Q: The target is a signaling protein from Hungatella: MIKITNQANLKFQMMSDNLQVGILKCRIDEYLSIEEMNDGFVQLSGYTAEDMEHCFKNRLSACIYEEDLSVFQSLQAGIAQGKIYATAEYRITGKDTEIRWYRLLALTQFDDTGKPSSAIGIIFNIDDGCDYIQGYLIGKPVPPDQFKR

The starting binder is an antibody Fv, with its heavy chain (HC) and light chain (LC) each numbered sequentially: VH: EVQLQESGPSLVKPSQTLSLTCSVTGDTSRIRGWSWIRKFPGNKLEYMGYIHIVGTTKYHPSLKSRISITRDTSKNQYYLQLNSVTTEDTATYYCASGYLEVWGAGTTVTVSS VL: DIVLTQSPATLSVTPGDSVSLSCRASQSVSNYLHWYQQKSHESPRLLIKYATTLVSGIPSRFSGSGSGTDFTLSINSVETEDFGMYFCQQFKSTPFTFGGGTKLEIK

Folding the sequences together gives this model.
Amino acid sequence: MIKITNQANLKFQMMSDNLQVGILKCRIDEYLSIEEMNDGFVQLSGYTAEDMEHCFKNRLSACIYEEDLSVFQSLQAGIAQGKIYATAEYRITGKDTEIRWYRLLALTQFDDTGKPSSAIGIIFNIDDGCDYIQGYLIGKPVPPDQFKR
Amino acid sequence: EVQLQESGPSLVKPSQTLSLTCSVTGDTSRIRGWSWIRKFPGNKLEYMGYIHIVGTTKYHPSLKSRISITRDTSKNQYYLQLNSVTTEDTATYYCASGYLEVWGAGTTVTVSS
Amino acid sequence: DIVLTQSPATLSVTPGDSVSLSCRASQSVSNYLHWYQQKSHESPRLLIKYATTLVSGIPSRFSGSGSGTDFTLSINSVETEDFGMYFCQQFKSTPFTFGGGTKLEIK
């Protein structure tokens, strides 16, 4: 069962209402199996936690348009090998048959031995060239109110 | 490989319901939905609708009041119903993968009295 | 609905000729366009996906070009097996739509 986290403890939910951002916690397995997700992911993808469990076995890779799977697999391999973060762009086919482009920003988490153990995924739609969100999250100064908590 | 085969009646009377079955064999693990398409006499192709593996459907607006697409996932079968047919529904009917990359062989349906 | 206009409606050629078939969309479909061949009594056969990508198993004499609203299917040195109908199809937005087709026939 995927857990949908109460937003009161995450600054990102306030920003998700404005920026439409999905936030995931995943295992580092070949599928990036989802352990937790916010409401933003449901709004972006159209897939509920029930859909993910029953139709996709909670596997993020199962949502990906077949032609783009190799891009996702390259990202997964990088975080499994210990990259601190990685990005990929890929398509998801939603319930409404529309093809939408997404960017995944994966932040590797390490266990006490220094081995990659999980990943925090940040997903947003890029159909309209939404590089602005990525710049705020990774490469530019971020206003404190957008990402504090 | 994925293979699709349409089946159903070749002749339907006006005002009746056309019912067709798409039977799917092979590896469907990467396919996320299924579509129905028809080809009219004169070679005009029309996309009719789609069913997603989560169960959600989307129909061509011109058919929305008459069409139903359903499924039985345990049988790998997908069903088309088209109510209240007229002679204008005479066509060859195809099922296909969701973005129409793999097609069935087609079945010709004539609507006449 | 996005209208796809194919031209010419009929193209009469001799085997060995090179031809180009046009598909024009009423609004941008980006690269979400497929090309199909359909011979009499057969289902459509996918030739080109995403406007330019040759499908595995399709002869290299077929190629696709274009994006946005203007698309071309080219056949270099037509062979006798190539005669039949050719359709473009957009999958940018629903309802998905098809062009009216181009009939490639022997002169």

A: All structures and binding changes here are computed predictions, not measurements.

Q: I'm thinking about HC H52K. Worth it?

A: Probably not; binding is predicted to fall sharply. HC His52 hydrogen-bonds to target Tyr47 and rests against Tyr47 and Lys95. With lysine, no reliable pose emerges, perhaps because it trades that ring for a positive charge beside Lys95.

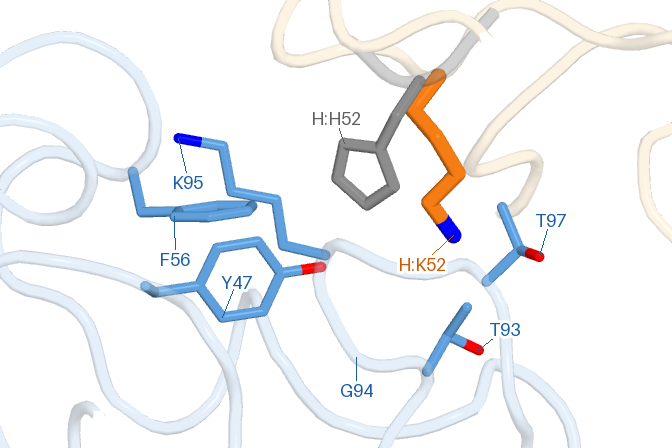
HC H52K near target Tyr47 and Lys95, with the old side chain gray, the new one orange and target residues blue. Each close-up shows one of several predicted models, with close polar atoms joined by dashes; the text goes by what most predictions agree on, which may be fewer bonds.

Q: Is LC F91L/S93G neutral for binding?

A: No, it's predicted to be detrimental. LC Phe91 lies against target Ile99, while LC Ser93 only grazes target Glu98. The mutant's placement is uncertain. Losing the aromatic face may matter, but the two mutations aren't separated.

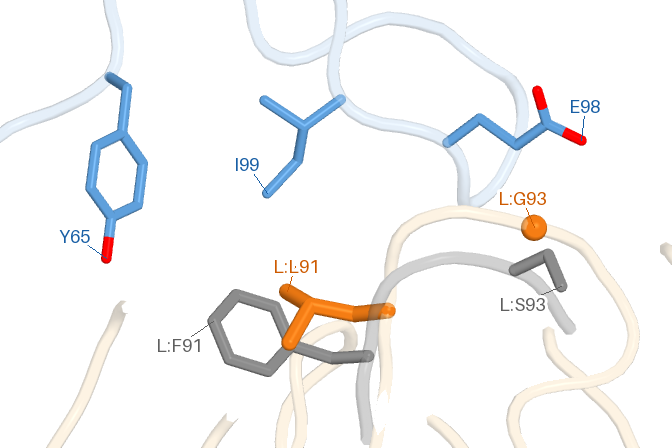
LC F91L/S93G with target Tyr65, Glu98 and Ile99.

Q: Claim: HC T56Q/LC F96N binds better than the best design so far. Agree?

A: Disagree; it's modelled as much worse, with no dependable pose. HC Thr56 meets target Lys95, and LC Phe96 brushes target Thr97. Those modest contacts hardly explain so large a loss.

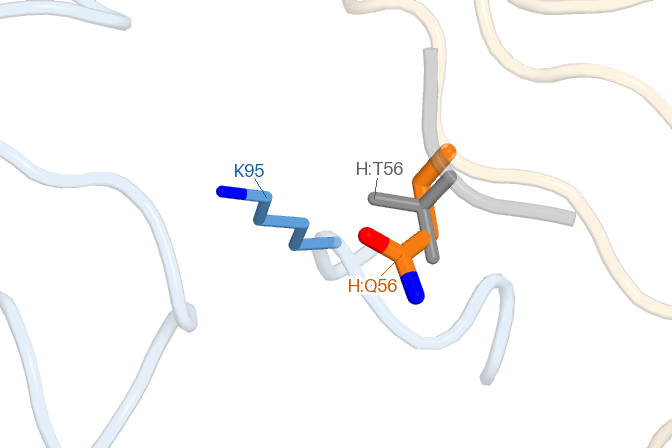
HC T56Q beside target Lys95.

Q: Should HC R30I/I53L count as a gain-of-binding mutant?

A: No, it's expected to lose binding. HC Ile30 still touches target Glu66 but cannot make arginine's hydrogen bond to the target's Ile64 backbone. HC Leu53 keeps the contact with target Phe56, so the missing bond is the likelier cause.

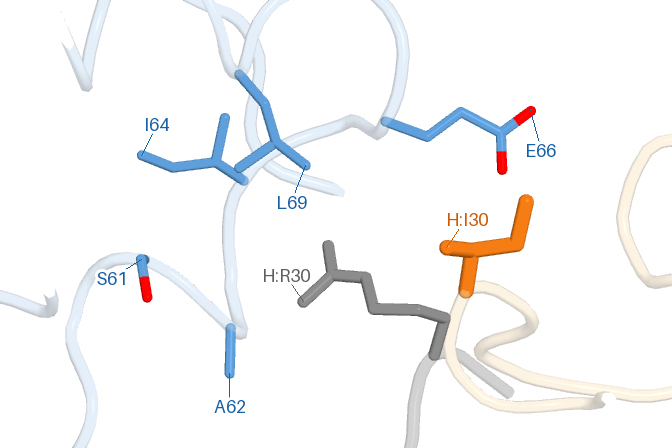
HC R30I near target Ile64 and Glu66.

Q: Is HC R32I/LC L33F a better binder than the best design so far?

A: Yes, by prediction, and it's carried forward. HC Arg32 touches target Phe56 and bonds to the Ala62 backbone; isoleucine settles against target Thr93 instead. HC Arg30 adds a bond to the target's Ser61 backbone, though HC Tyr99 leaves target Tyr65. LC position 33 has no consistent target contact either way, and neither mutation can take sole credit.

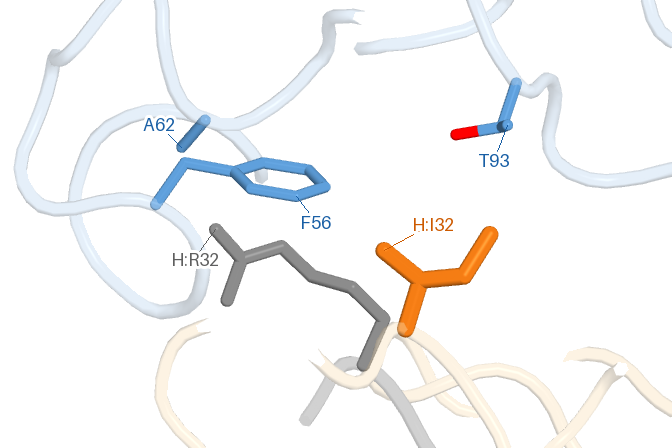
HC R32I among target Phe56, Ala62 and Thr93.

Q: True or false: adding HC G98N would favor binding.

A: False; predicted binding is about unchanged, so it isn't kept. The glycine has no stable target contact, and asparagine merely skims target Thr97. HC His52 gains a bond to the target's Gly94 backbone, without evident benefit.

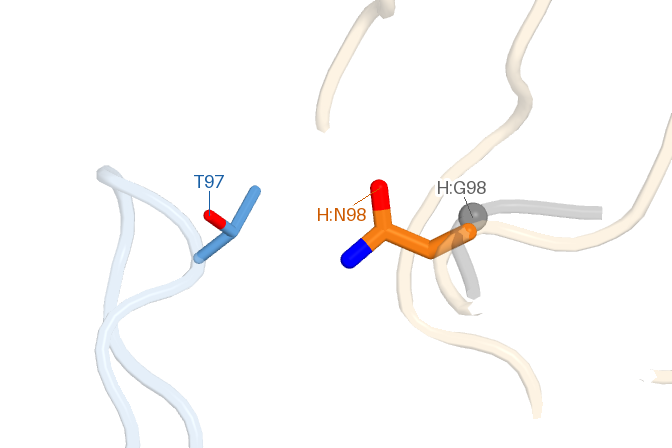
HC G98N beside target Thr97.

Q: Would HC V54A/LC Y32N be worth making?

A: Probably not; the model expects weaker binding. HC Val54 nestles among target Tyr47, Asp51, Cys55 and Lys95, whereas alanine reaches only Lys95. LC Tyr32 lies against target Tyr65 and Ile99 and hydrogen-bonds to Arg91; asparagine scarcely reaches Arg91 and Ile99. Both smaller side chains give up packing.

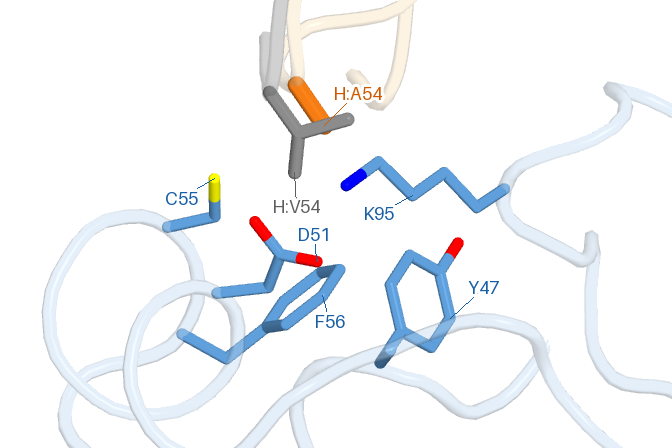
HC V54A with target Tyr47, Asp51, Cys55 and Lys95.

Q: Is HC I53L/T56W a neutral change?

A: No, it's computed to be harmful. HC Leu53 retains isoleucine's contacts with target Cys55 and Phe56. HC Trp56 spreads over target Gly46, Tyr47 and Lys95, where threonine now just grazes Lys95. The added contact leaves the loss unexplained.

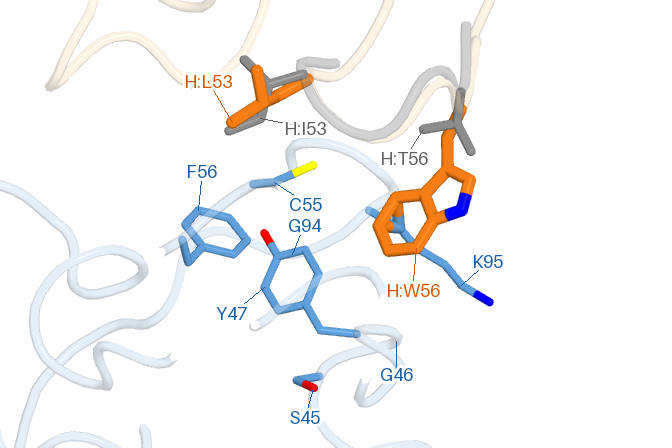
HC I53L/T56W near target Gly46, Tyr47, Cys55, Phe56 and Lys95.

Q: Claim: HC R30Y beats the best design so far. Agree or disagree?

A: Disagree; it's predicted to bind worse. HC Arg30 donates hydrogen bonds to the target backbone at Ser61 and Ile64. Tyrosine leans on target Ser61 and Leu69 but makes neither bond. Packing apparently cannot replace them, even with extra contacts from HC Ile32 and His52.

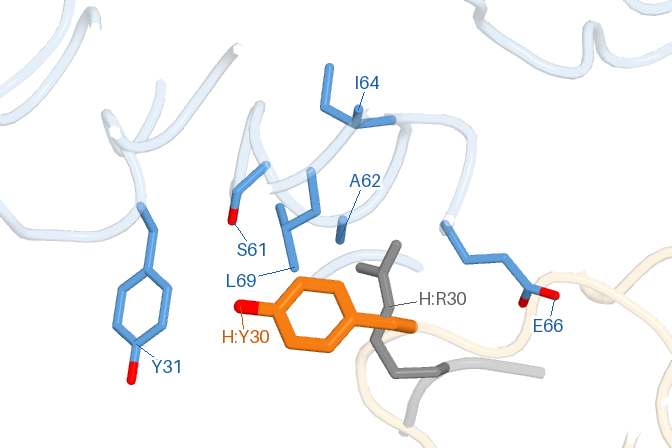
HC R30Y near target Ser61, Ile64 and Leu69.

Q: Does HC I53L/V54L gain binding?

A: No, a large loss is predicted, and the complex has no trustworthy pose. HC Ile53 and Val54, both branched close to the backbone, fit against target Cys55 and its neighbors. Leucine at 54 may be too long for the space by target Tyr47.

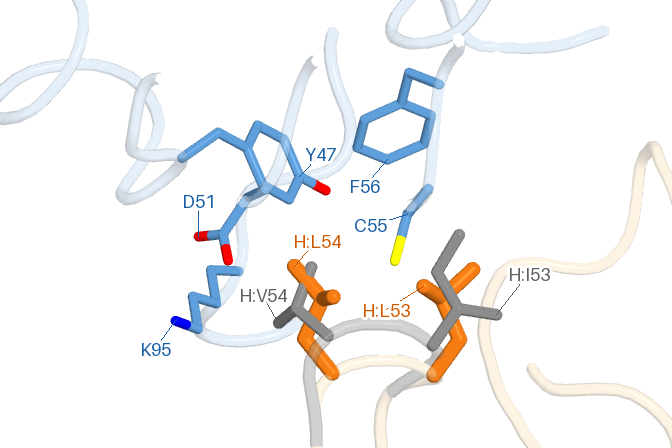
HC I53L/V54L with target Tyr47, Asp51, Cys55 and Phe56.

Q: Is HC Y99R/LC S30A better than the best design so far?

A: No, it's modelled as far poorer. HC Tyr99 lies on target Thr93 and Ile99 and bonds to the Thr97 backbone. Arginine gives all that up for contact with target Tyr65. LC position 30 goes from no regular contact to brushing target Arg149, so the lost tyrosine probably matters more.

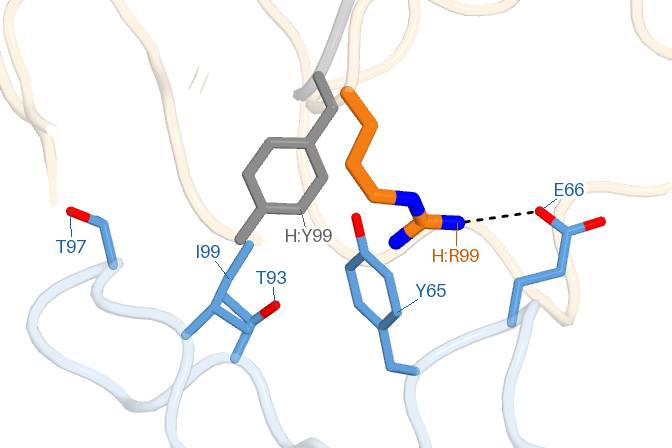
HC Y99R with target Tyr65, Thr93, Thr97 and Ile99.

Q: True or false: HC R30G/I32K would favor binding.

A: False; the prediction disfavors it. HC Lys32 keeps target Thr93, adds Phe56 and Cys63, and bonds to the Ala62 and Ile64 backbone. But HC Gly30 loses arginine's backbone bonds and hardly touches target Glu66. That loss, or the cost of burying lysine's charge, may outweigh the gains.

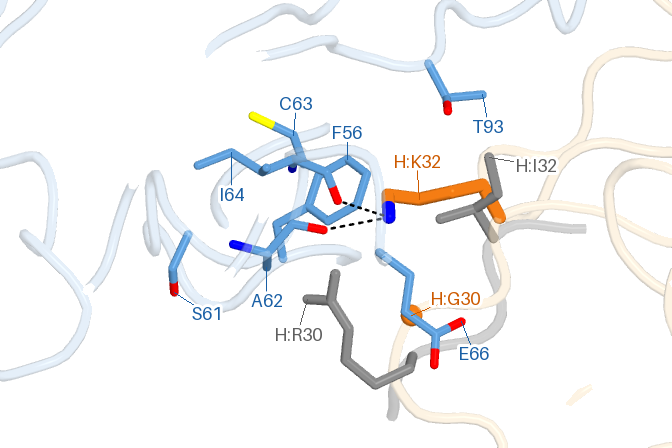
HC R30G/I32K near target Phe56, Ala62, Ile64, Glu66 and Thr93.

Q: What about HC H52N/Y99F? Worth it?

A: Probably not; predicted binding drops steeply, with no clear docking arrangement. Asparagine removes the HC His52 ring from target Tyr47 and Lys95. Phenylalanine removes the HC Tyr99 hydroxyl, a possible donor to the target's Thr97 backbone. Either could be responsible.

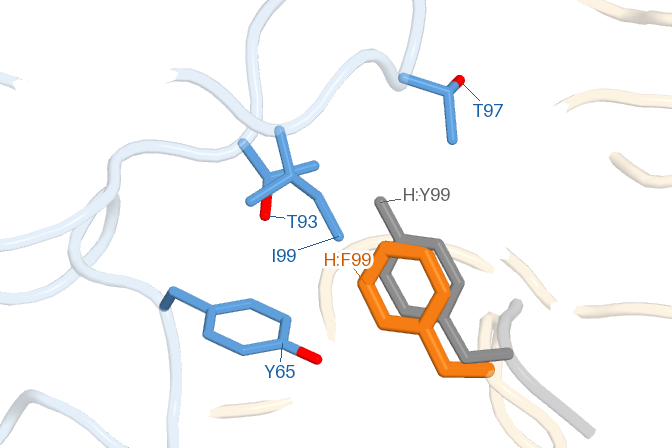
HC Y99F with target Tyr65, Thr93, Thr97 and Ile99.

Q: Is HC I53W/V54L neutral?

A: No, it's expected to be very damaging, and the model can't place it convincingly. Both side chains grow where HC Ile53 and Val54 already meet target Cys55. Crowding is plausible, and both mutants carrying HC Leu54 fare very badly.

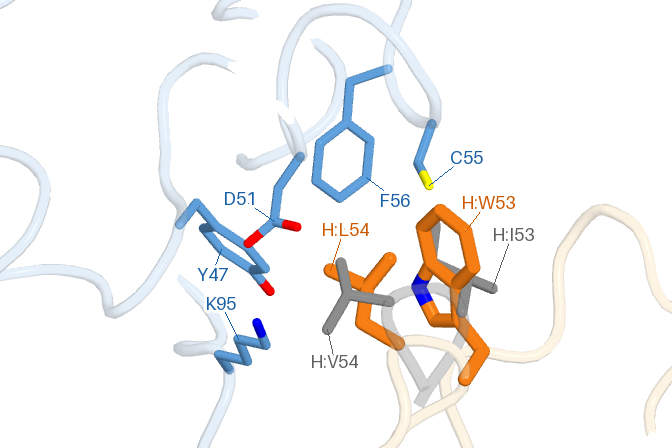
HC I53W/V54L with target Tyr47, Cys55 and Phe56.

Q: Claim: HC G33F/LC S30K improves on the best design so far. Agree?

A: Agree; it's predicted to bind far better and is carried forward. HC Phe33 reaches target Thr97, where glycine has no lasting contact. HC Ile32 gains target Phe56, HC His52 bonds to the target's Gly94 backbone, and HC Tyr99 regains target Tyr65. LC position 30 has no steady contact before or after. The ring plausibly fills a gap, though it isn't tested alone.

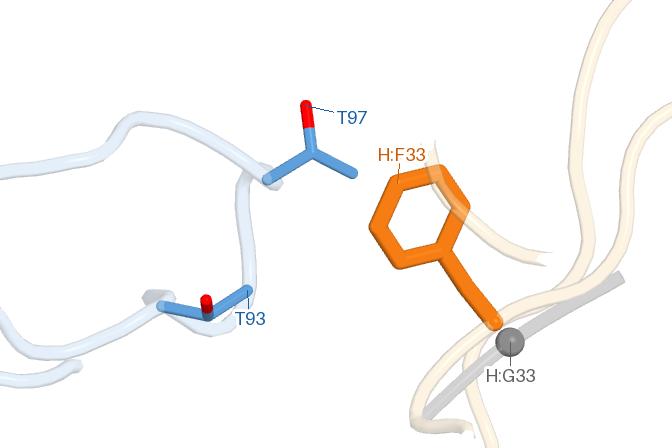
HC G33F beside target Thr93 and Thr97.

Q: On this new background, should HC G98N count as a gain?

A: Yes, a gain is predicted, and it's kept. Neither glycine nor asparagine holds a target contact, but HC Ile32 now reaches target Cys63 and HC Tyr99 hydrogen-bonds to target Thr93. Asparagine may shape its loop indirectly. Since it was neutral earlier, the benefit seems to depend on the intervening mutations.

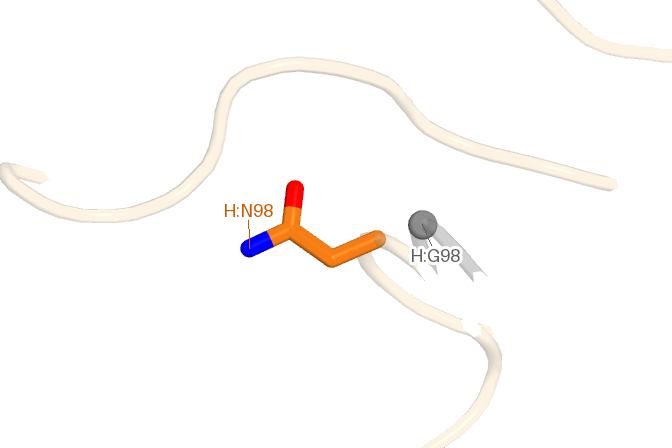
HC G98N, with no target residue close enough to be drawn.

Q: Is HC R30K/F33L better than the best design so far?

A: No, it's computed to be poorer. HC Lys30 keeps the salt bridge to target Glu66 but loses arginine's Ser61 and Ile64 backbone bonds and its Leu69 contact. HC Leu33 keeps target Thr97 but loses Thr93, and the two contacts gained with HC Asn98 disappear. Similar charge and hydrophobicity seem insufficient here.

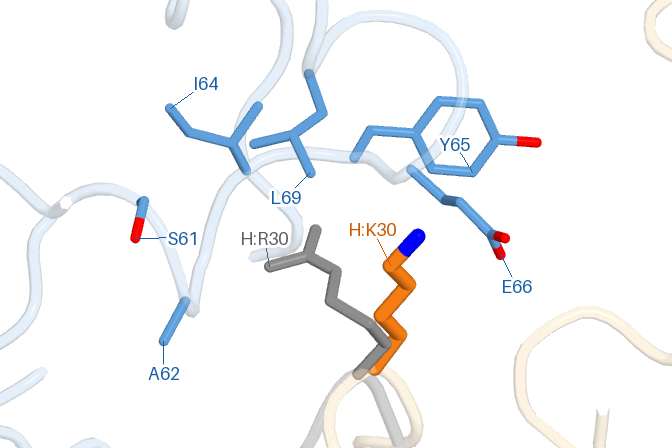
HC R30K near target Ser61, Ile64, Glu66 and Leu69.

Q: Which design is best overall?

A: The one carrying HC R32I/G33F/G98N and LC S30K/L33F, predicted to bind far better than the start: VH: EVQLQESGPSLVKPSQTLSLTCSVTGDTSRIIFWSWIRKFPGNKLEYMGYIHIVGTTKYHPSLKSRISITRDTSKNQYYLQLNSVTTEDTATYYCASNYLEVWGAGTTVTVSS VL: DIVLTQSPATLSVTPGDSVSLSCRASQSVKNYFHWYQQKSHESPRLLIKYATTLVSGIPSRFSGSGSGTDFTLSINSVETEDFGMYFCQQFKSTPFTFGGGTKLEIK

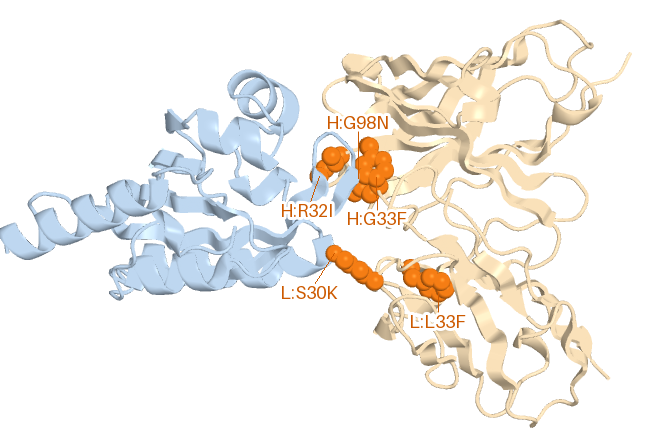
The final complex, target pale blue and binder pale orange, with side chains that differ from the start as orange spheres.

Q: What does this target want from a binder?

A: The predictions favor arginine at HC 30, bonding to the target's Ser61 and Ile64 backbone and pairing with Glu66. They favor hydrophobic packing next to it: HC Ile32 against target Phe56, Cys63 and Thr93, and HC Phe33 against Thr93 and Thr97. In that setting, HC Asn98 helps.

HC His52 supplies a ring and hydrogen bonds by target Tyr47 and Gly94, while compact, branched HC Ile53 and Val54 fit around target Cys55. HC Tyr99 both packs and hydrogen-bonds at target Thr93 and Thr97. Other aromatics complete the interface: HC Tyr50 on target Thr97, LC Tyr32 and Phe91 on target Ile99, and LC Tyr50 on target Tyr65 and Glu67.

The predictions argue against replacing HC Arg30, His52 or Tyr99, resizing HC Val54, enlarging HC Thr56, or removing the LC rings beside target Ile99. Much of that evidence comes from paired mutations, so individual blame remains uncertain.